# Side-chain requirements for a minibinder against a DUF1272 protein

The surface covered by the binder is made mostly of loops. It combines a pair of neighbouring phenylalanines, a stretch of exposed backbone, a charged segment and a cysteine-containing tail. It belongs to a bacterial DUF1272 domain-containing protein, which the 93-residue minibinder meets chiefly with its first helix and first strand.

Target sequence: MKVLLRSKITCSECGHQKEEEMPTNACQFFYYCESCGMLLRPKAGDCCVFCSYGSVPCPPVQQGSCAC

Starting binder sequence: GKLMSVNEFASLAFEAVEKFADVLNLLIIKESEDTLTIKATARRGDRLMIFTFLGVLDKNGRVEMDPKATRRAFEKYSEDKEIAKKVMRALGI

The two are predicted to dock like this:
Amino acid sequence: MKVLLRSKITCSECGHQKEEEMPTNACQFFYYCESCGMLLRPKAGDCCVFCSYGSVPCPPVQQGSCAC
Amino acid sequence: GKLMSVNEFASLAFEAVEKFADVLNLLIIKESEDTLTIKATARRGDRLMIFTFLGVLDKNGRVEMDPKATRRAFEKYSEDKEIAKKVMRALGI
Repeated sequence: MKVLLRSKITCSECGHQKEEEMPTNACQFFYYCESCGMLLRPKAGDCCVFCSYGSVPCPPVQQGSCAC
Repeated sequence: GKLMSVNEFASLAFEAVEKFADVLNLLIIKESEDTLTIKATARRGDRLMIFTFLGVLDKNGRVEMDPKATRRAFEKYSEDKEIAKKVMRALGI
């Protein structure tokens, strides 16, 4: 099963989109929008910004090894 | 220790570090079925620091910080001992 390592993250404040390479073995808890400077935090129930705001879930979630 | 969600543990770690340094990144790593680390990368001036918090996971996805292991990780990691001491004091460890 192939793990997707790139995700298009959308800023919840300004709508700016950027494709990012996700950490392979970690959930990323914070993301600073390069356009408006907003600090994105995961939504309730998530522990990764890519799960909350990205086009694909983070690698640990894809692999079923997520702590959250 | 206090049993909490992983999101709450990550927020607690962020809040403890941000009092003393600019948090640049915060990663949550599941080390085993029952252990988790949080690695906060922070900066103060020209100095980069990494703070490692250790937690024990239960079967329901809840976590409790391991104060002895976290203190040990902070002491082993010595880029700025004074900031590390302040963060530990803010955590009560």

All structures and binding effects described here are predicted by computation, and none is measured in the laboratory. Each trial makes one or more swaps in the parent, the best-ranked design up to that point, and is compared with it. Swaps always refer to binder residues.

## Trial 1: I28F/I29N/G61W

In the binder's first strand, I28 pairs its backbone with target C27 and rests against target F29 and C47, while I29 contacts target A26. G61, in the fourth strand, grazes target A67. With I28F/I29N/G61W, the design ranks far worse, and no reliable binding arrangement emerges. Crowding by the new aromatic rings is plausible, as is the loss of a nonpolar contact at position 29.

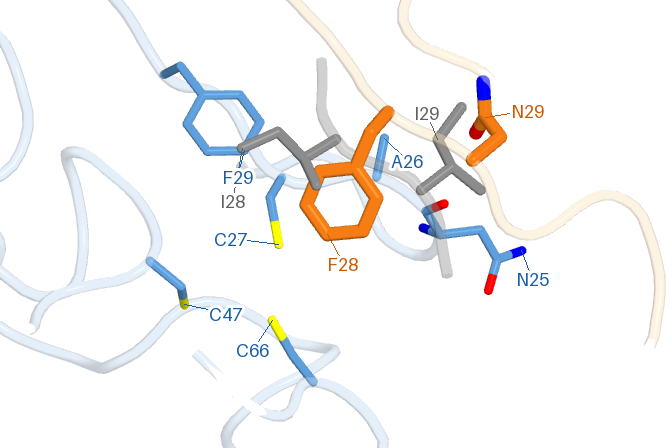
I28F and I29N near target A26, C27, F29 and C47, with old side chains gray, new ones orange and target residues blue. The close-ups each come from a single predicted structure, whose polar contacts are dashed; a bond that most other predictions lack is treated as absent in the text.

## Trial 2: V23M/N25A/I28F

All these swaps lie in the first strand. V23 makes a backbone hydrogen bond to target Y32, binder N25 skims target Q28 and F30, and I28 sits against target F29 and C47. The predicted effect is strongly negative, with the binder's placement again uncertain. I28F is shared with the previous trial, which makes it a suspect without isolating it.

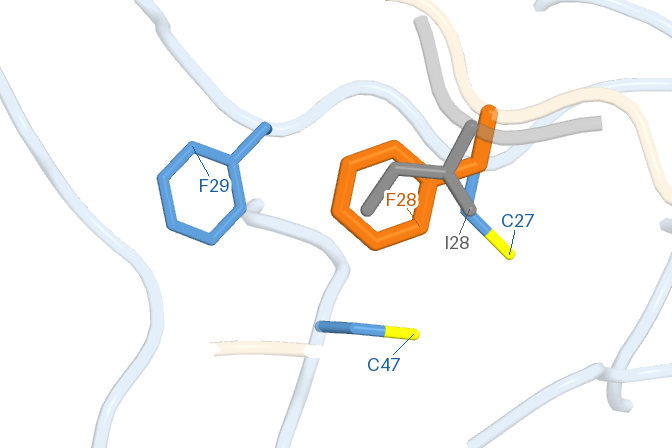
I28F, laid onto the parent's pose, beside target C27, F29 and C47.

## Trial 3: F14R/L27Q/I28H

Polar side chains replace helix residue F14, which contacts target F30 and R41, strand residue L27, which contacts target A26 and Q28, and the neighbouring I28. The design ranks far worse and cannot be placed with confidence. Removing so much hydrophobic surface probably weakens the modelled interface, and an arginine near target R41 may add charge repulsion.

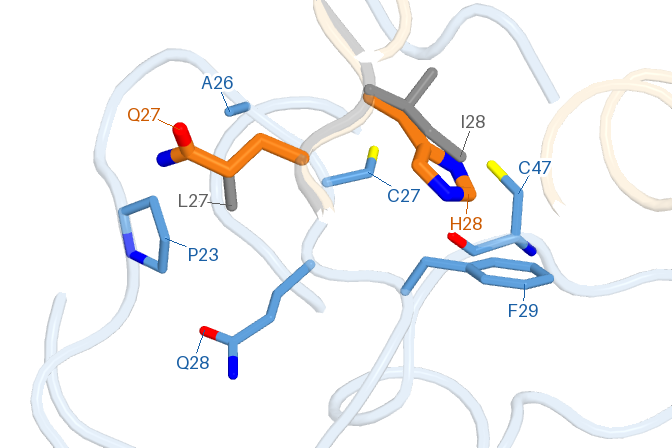
I28H and L27Q, laid onto the parent's pose, near target A26, C27, Q28, F29 and C47.

## Trial 4: V23L

Strand residue V23, which engages target Y32 through a backbone hydrogen bond, is lengthened by one carbon. The modelled interface improves, and this variant becomes the parent. L23 lies against target F30, suggesting that leucine reaches a ring that valine cannot. The helix contacts change too: binder S11 gains a hydrogen bond to target R41, and F14 trades its contact with R41 for one with target F29.

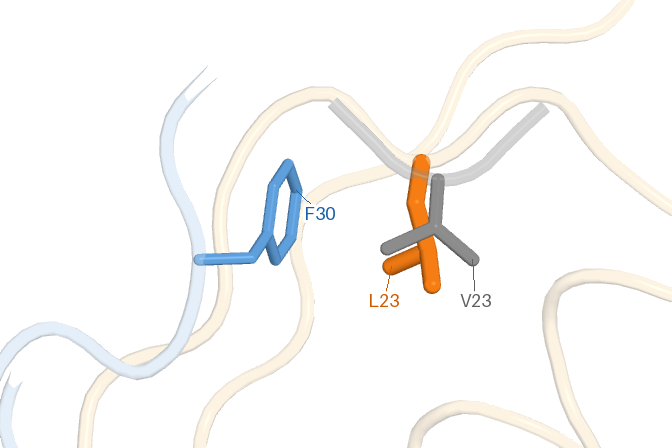
V23L beside target F30.

## Trial 5: F14Y/I28V/K30M

The parent's F14 touches target F29 and F30, its I28 touches target F29 and C47, and its strand residue K30 lies along target A67. After the swaps, the modelled interface deteriorates sharply. Y14 contacts target F30 and L39, and M30 contacts target C66 and A67. V28 keeps the backbone pairing but loses its side-chain contacts, while binder V6 and I29 part from target A67 and A26, respectively. The shorter valine may leave a gap, though the other swaps could also contribute.

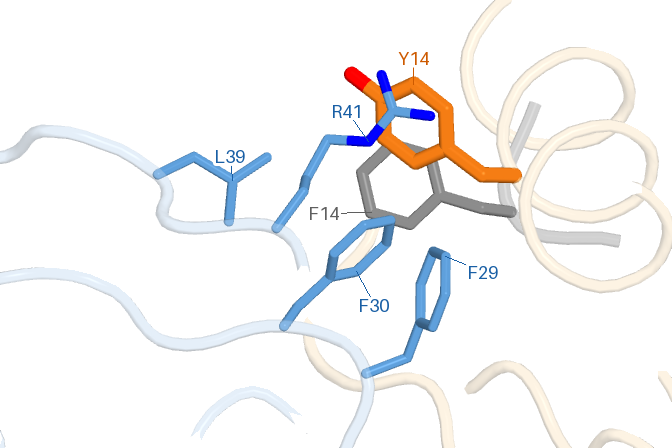
F14Y among target F29, F30, L39 and R41.

## Trial 6: F14M/L27N/K30Q

This trial alters F14 at the target's phenylalanine pair, L27 over target A26 and Q28, and K30 beside target A67. It ranks worse than the parent. Flexible M14 spreads across target F29, F30, L39 and R41, and Q30 hydrogen-bonds to the backbone of A67. However, N27 no longer reaches target Q28, and binder V6 leaves A67. The gains apparently do not compensate for the lost nonpolar contacts.

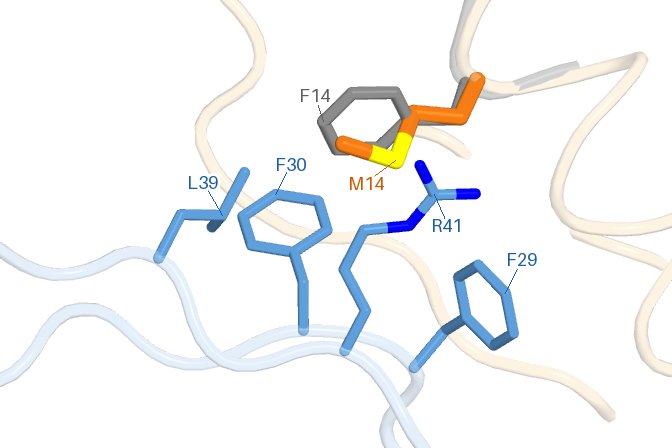
F14M with target F29, F30, L39 and R41.

## Trial 7: A10G/S11H/K30R

On the helix, A10 rests against target F29 and S11 hydrogen-bonds to target R41; on the strand, K30 contacts target A67. The predicted effect is positive, and all three swaps join V23L in the new parent.

G10 only brushes F29, whereas H11 lies against both F29 and R41 and keeps the hydrogen bond. R30 retains A67 and adds a hydrogen bond to the backbone of target C66. Binder N7, already bonded to the backbone of target D46, now also bonds to that of P42 and K43. Binder F14 regains R41, although N7 and F14 lose F29 and I28 loses target C47. Removing alanine's methyl group may let the helix settle closer to the target's loop, but this trial alone cannot divide the credit.

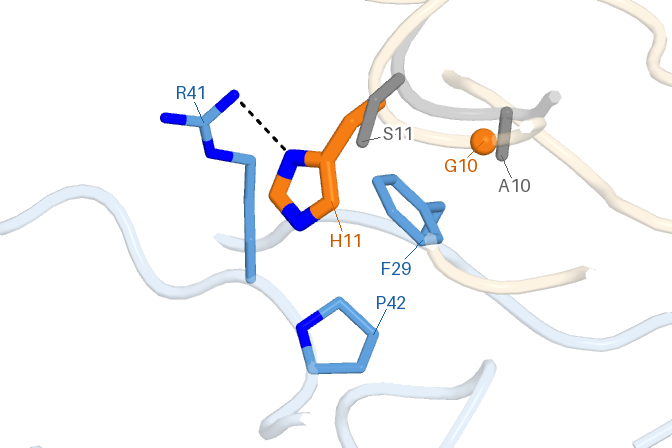
S11H and A10G near target F29, R41 and P42.

## Trial 8: G10A

Alanine returns to position 10, where glycine makes only glancing contact with target F29. The variant ranks far worse. A10 presses on F29 again, and binder N7 loses its hydrogen bonds to the backbone of target P42 and K43. Alanine ordinarily stabilizes a helix better than glycine does, but here even a methyl group seems to hold the helix away from the loop.

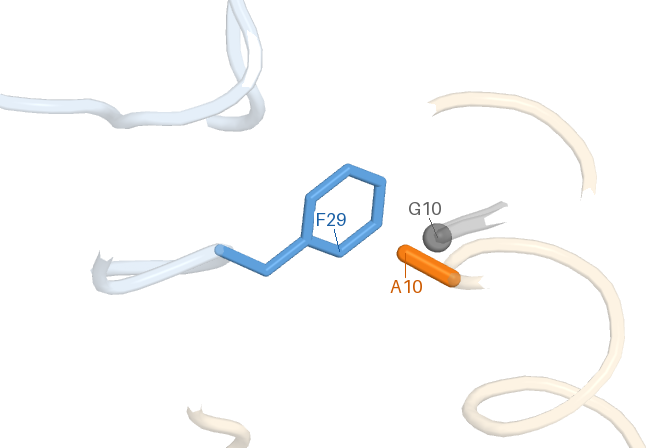
G10A next to target F29.

## Trial 9: G10I/H11Y/R30W

Larger hydrophobic or aromatic residues replace G10, close to target F29; H11, against target F29 and R41; and R30, bonded to the backbone of target C66. The modelled interface deteriorates markedly. I10 contacts F29, Y11 contacts F29 and F30 while bonding to R41, and W30 touches target A67 without the C66 bond. Binder L24 and L26 gain backbone pairing with target Y32 and F30, respectively, but V6 leaves A67 and N7 again loses target P42 and K43. This fits the idea that a side chain at position 10 displaces the helix.

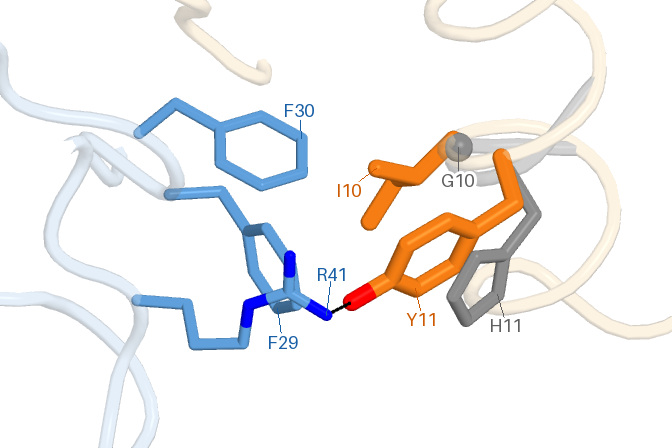
H11Y and G10I near target F29, F30 and R41, with the parent laid onto the new pose.

## Trial 10: L23F/L24M/N25S

Of these consecutive strand residues, L23 rests on target F30, L24 grazes it, and binder N25 skims target Q28 and F30. Swapping them has a large negative predicted effect. F23 and M24 merely brush target Y32, and S25 has no lasting contact. Target R41 also loses its hydrogen bond with binder H11 and a salt bridge that the parent makes through E15, so the disturbance appears to spread to the helix.

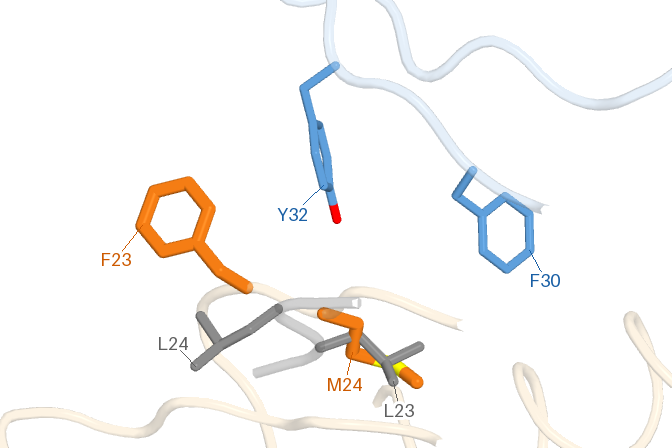
L23F and L24M near target F30 and Y32.

## Trial 11: G10T/L24F/L57I

G10 and L24 lightly touch target F29 and F30, respectively, while L57, in the third strand, contacts target A67. This combination ranks far worse and yields no trustworthy model of the complex. Threonine's branched side chain could obstruct the helix, as alanine seems to, but its effect is not separated from the others.

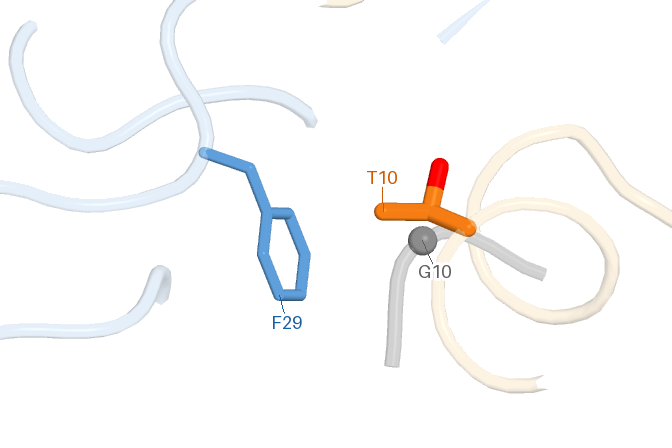
G10T beside target F29.

## Trial 12: N7Y

Tyrosine replaces helix residue N7, whose amide hydrogen-bonds to the backbone of target P42, K43 and D46. The modelled interface deteriorates greatly. Y7 lies against target F29 and makes none of those bonds. An aromatic contact seems a poor substitute for a small amide matched to the loop's backbone.

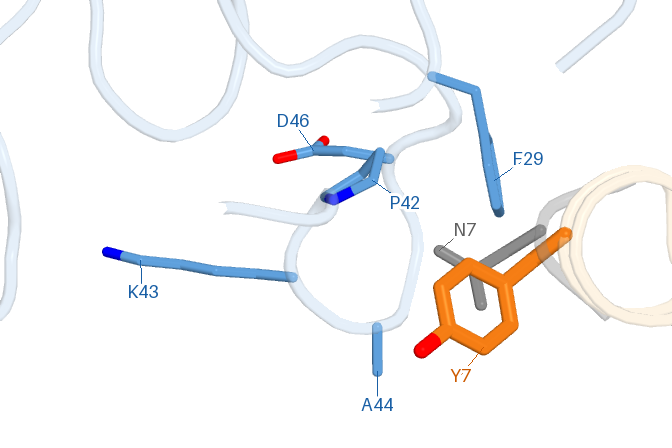
N7Y near target F29, P42, K43 and D46.

## Trial 13: F14L/N25D/R30Y

In the parent, F14 spans target F30, L39 and R41, binder N25 skims target Q28 and F30, and R30 engages target C66 and A67. The variant ranks far worse. L14 exchanges L39 for target F29, and D25 only grazes F30. Y30 pairs its backbone with target N25 and contacts target P60, S65 and C66. Meanwhile, binder V6 loses A67 and N7 loses target P42 and K43, suggesting that the new contacts come at the expense of the helix's position.

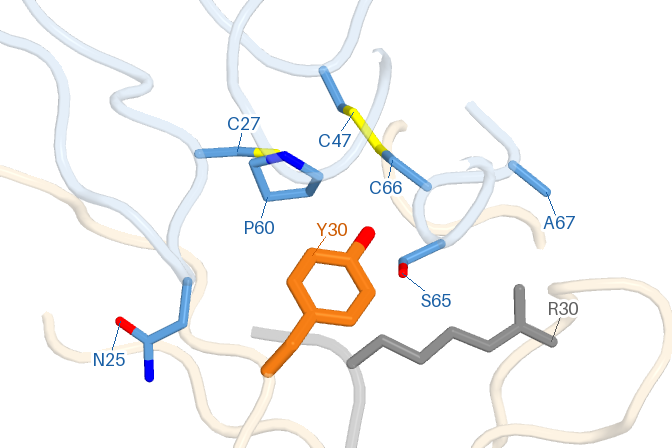
R30Y among target N25, P60, S65, C66 and A67.

## Trial 14: L23F

Here L23, which lies on target F30, is the only residue changed. The predicted effect is strongly negative. F23 touches both F30 and target Y32, but binder H11 loses its bond to target R41, F14 loses its R41 contact, and N7 loses its bond to target P42 while moving against F29. Leucine appears to be the size that reaches F30 without disturbing the helix.

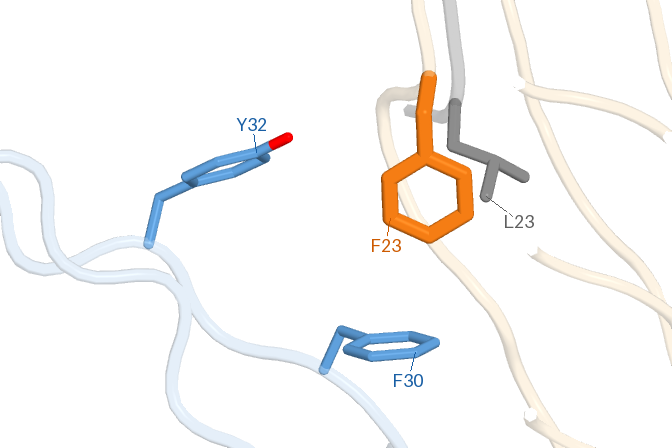
L23F with target F30 and Y32.

## Trial 15: N7E

A longer, negatively charged side chain replaces N7 at the backbone of target P42, K43 and D46. Compared with the parent, the design ranks far worse. E7 contacts target F29 without bonding to the loop, binder F14 loses target L39, and the salt bridge from binder E15 to target R41 disappears. Like asparagine, glutamate can accept hydrogen bonds, but it cannot donate them to backbone carbonyls, and target D46 may repel it.

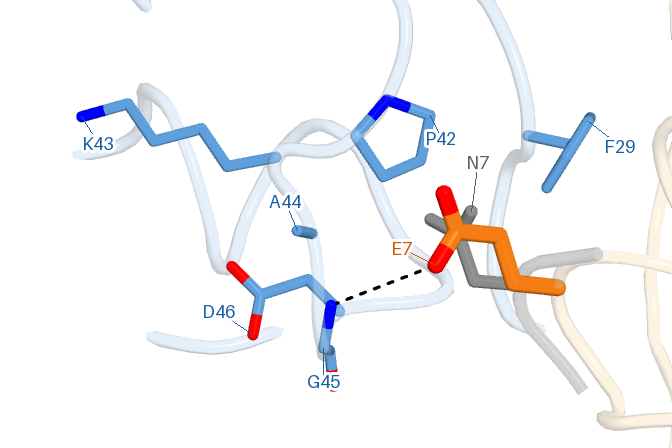
N7E near target F29, P42, K43 and D46.

## Trial 16: N7Q/H11N/L27V

These swaps affect N7 at the target's P42–D46 loop, H11 against target F29 and R41, and L27 over target A26 and Q28. The modelled interface deteriorates. Q7 preserves the loop hydrogen bonds, consistent with a need for an amide, and also touches F29. N11 still contacts F29 and bonds to R41 but no longer lies along it, while V27 keeps leucine's partners. Binder N25 gains a hydrogen bond to target Q28, and E15 loses its salt bridge. A looser hold on R41 may account for the decline.

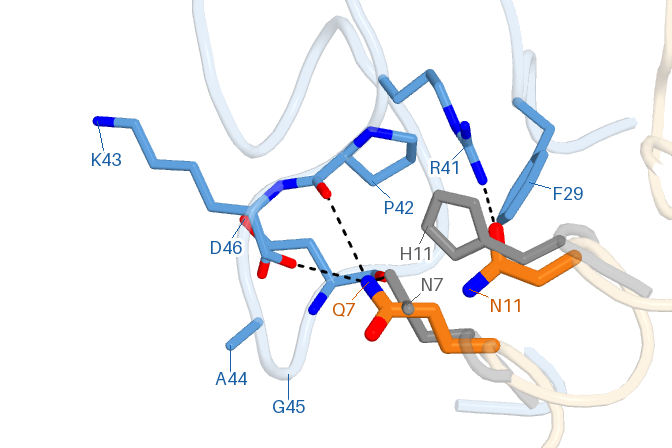
N7Q and H11N with target F29, R41, P42, K43 and D46.

## Trial 17: L27I

L27, lying over target A26 and Q28, is replaced by its isomer. The predicted effect is large and negative. I27 touches the same residues, binder N25 bonds to target Q28, and the salt bridge between binder E15 and target R41 is lost. The previous trial, which also branched this side chain close to the backbone, shows the same exchange with a smaller decline. The contacts do not explain the size of this effect.

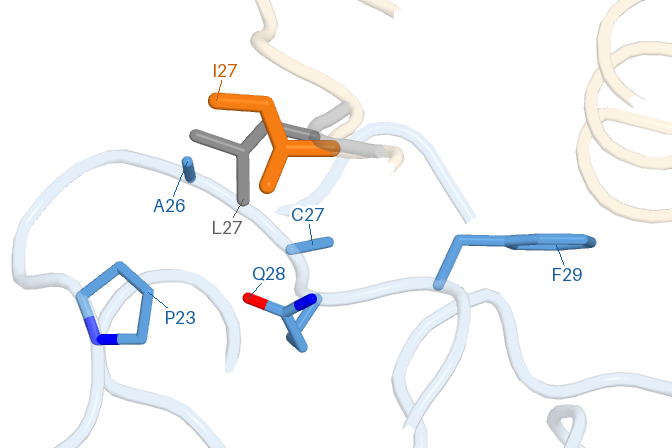
L27I near target A26, C27 and Q28.

## The final design and what the target favors

The best design overall is that of trial 7, A10G/S11H/V23L/K30R. It ranks far better than the starting binder, and its interface is predicted with confidence.

Final binder sequence: GKLMSVNEFGHLAFEAVEKFADLLNLLIIRESEDTLTIKATARRGDRLMIFTFLGVLDKNGRVEMDPKATRRAFEKYSEDKEIAKKVMRALGI

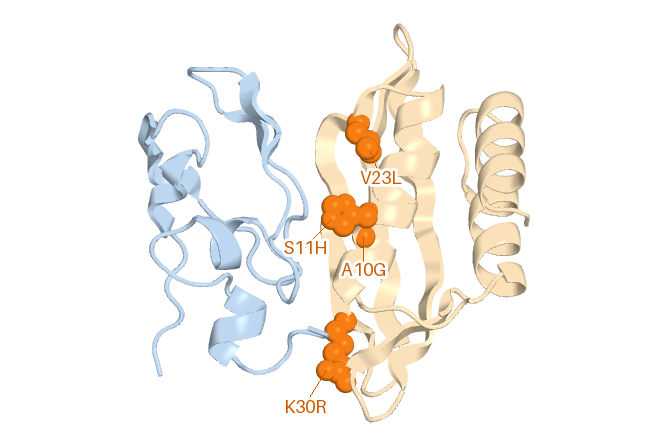
The final complex, with the target pale blue, the binder pale orange and side chains that differ from the start as orange spheres.

On the binder's helix, the predictions favor an amide at position 7, best represented by asparagine, to bond to the backbone of target P42, K43 and D46, and glycine at position 10 to leave room for target F29. Binder H11, F14 and E15 surround target R41 with a hydrogen bond, an aromatic ring and a negative charge.

On the first strand, they favor leucine at position 23 against target F30 and at position 27 over target A26 and Q28. Binder L26 and I28 pair with the backbone of target F29 and C27, respectively, and supply hydrophobic cover for F29. Binder R30 bonds to the backbone of target C66 and joins V6 and L57 around target A67. The support for F14, I28, R30 and H11 is less direct, since none is swapped alone.

The predictions disfavor a side chain at position 10, tyrosine or glutamate at 7, phenylalanine at 23 and isoleucine at 27. More generally, added hydrophobic contact is not expected to help when it costs the helix its polar bonds to target R41 and the adjoining loop.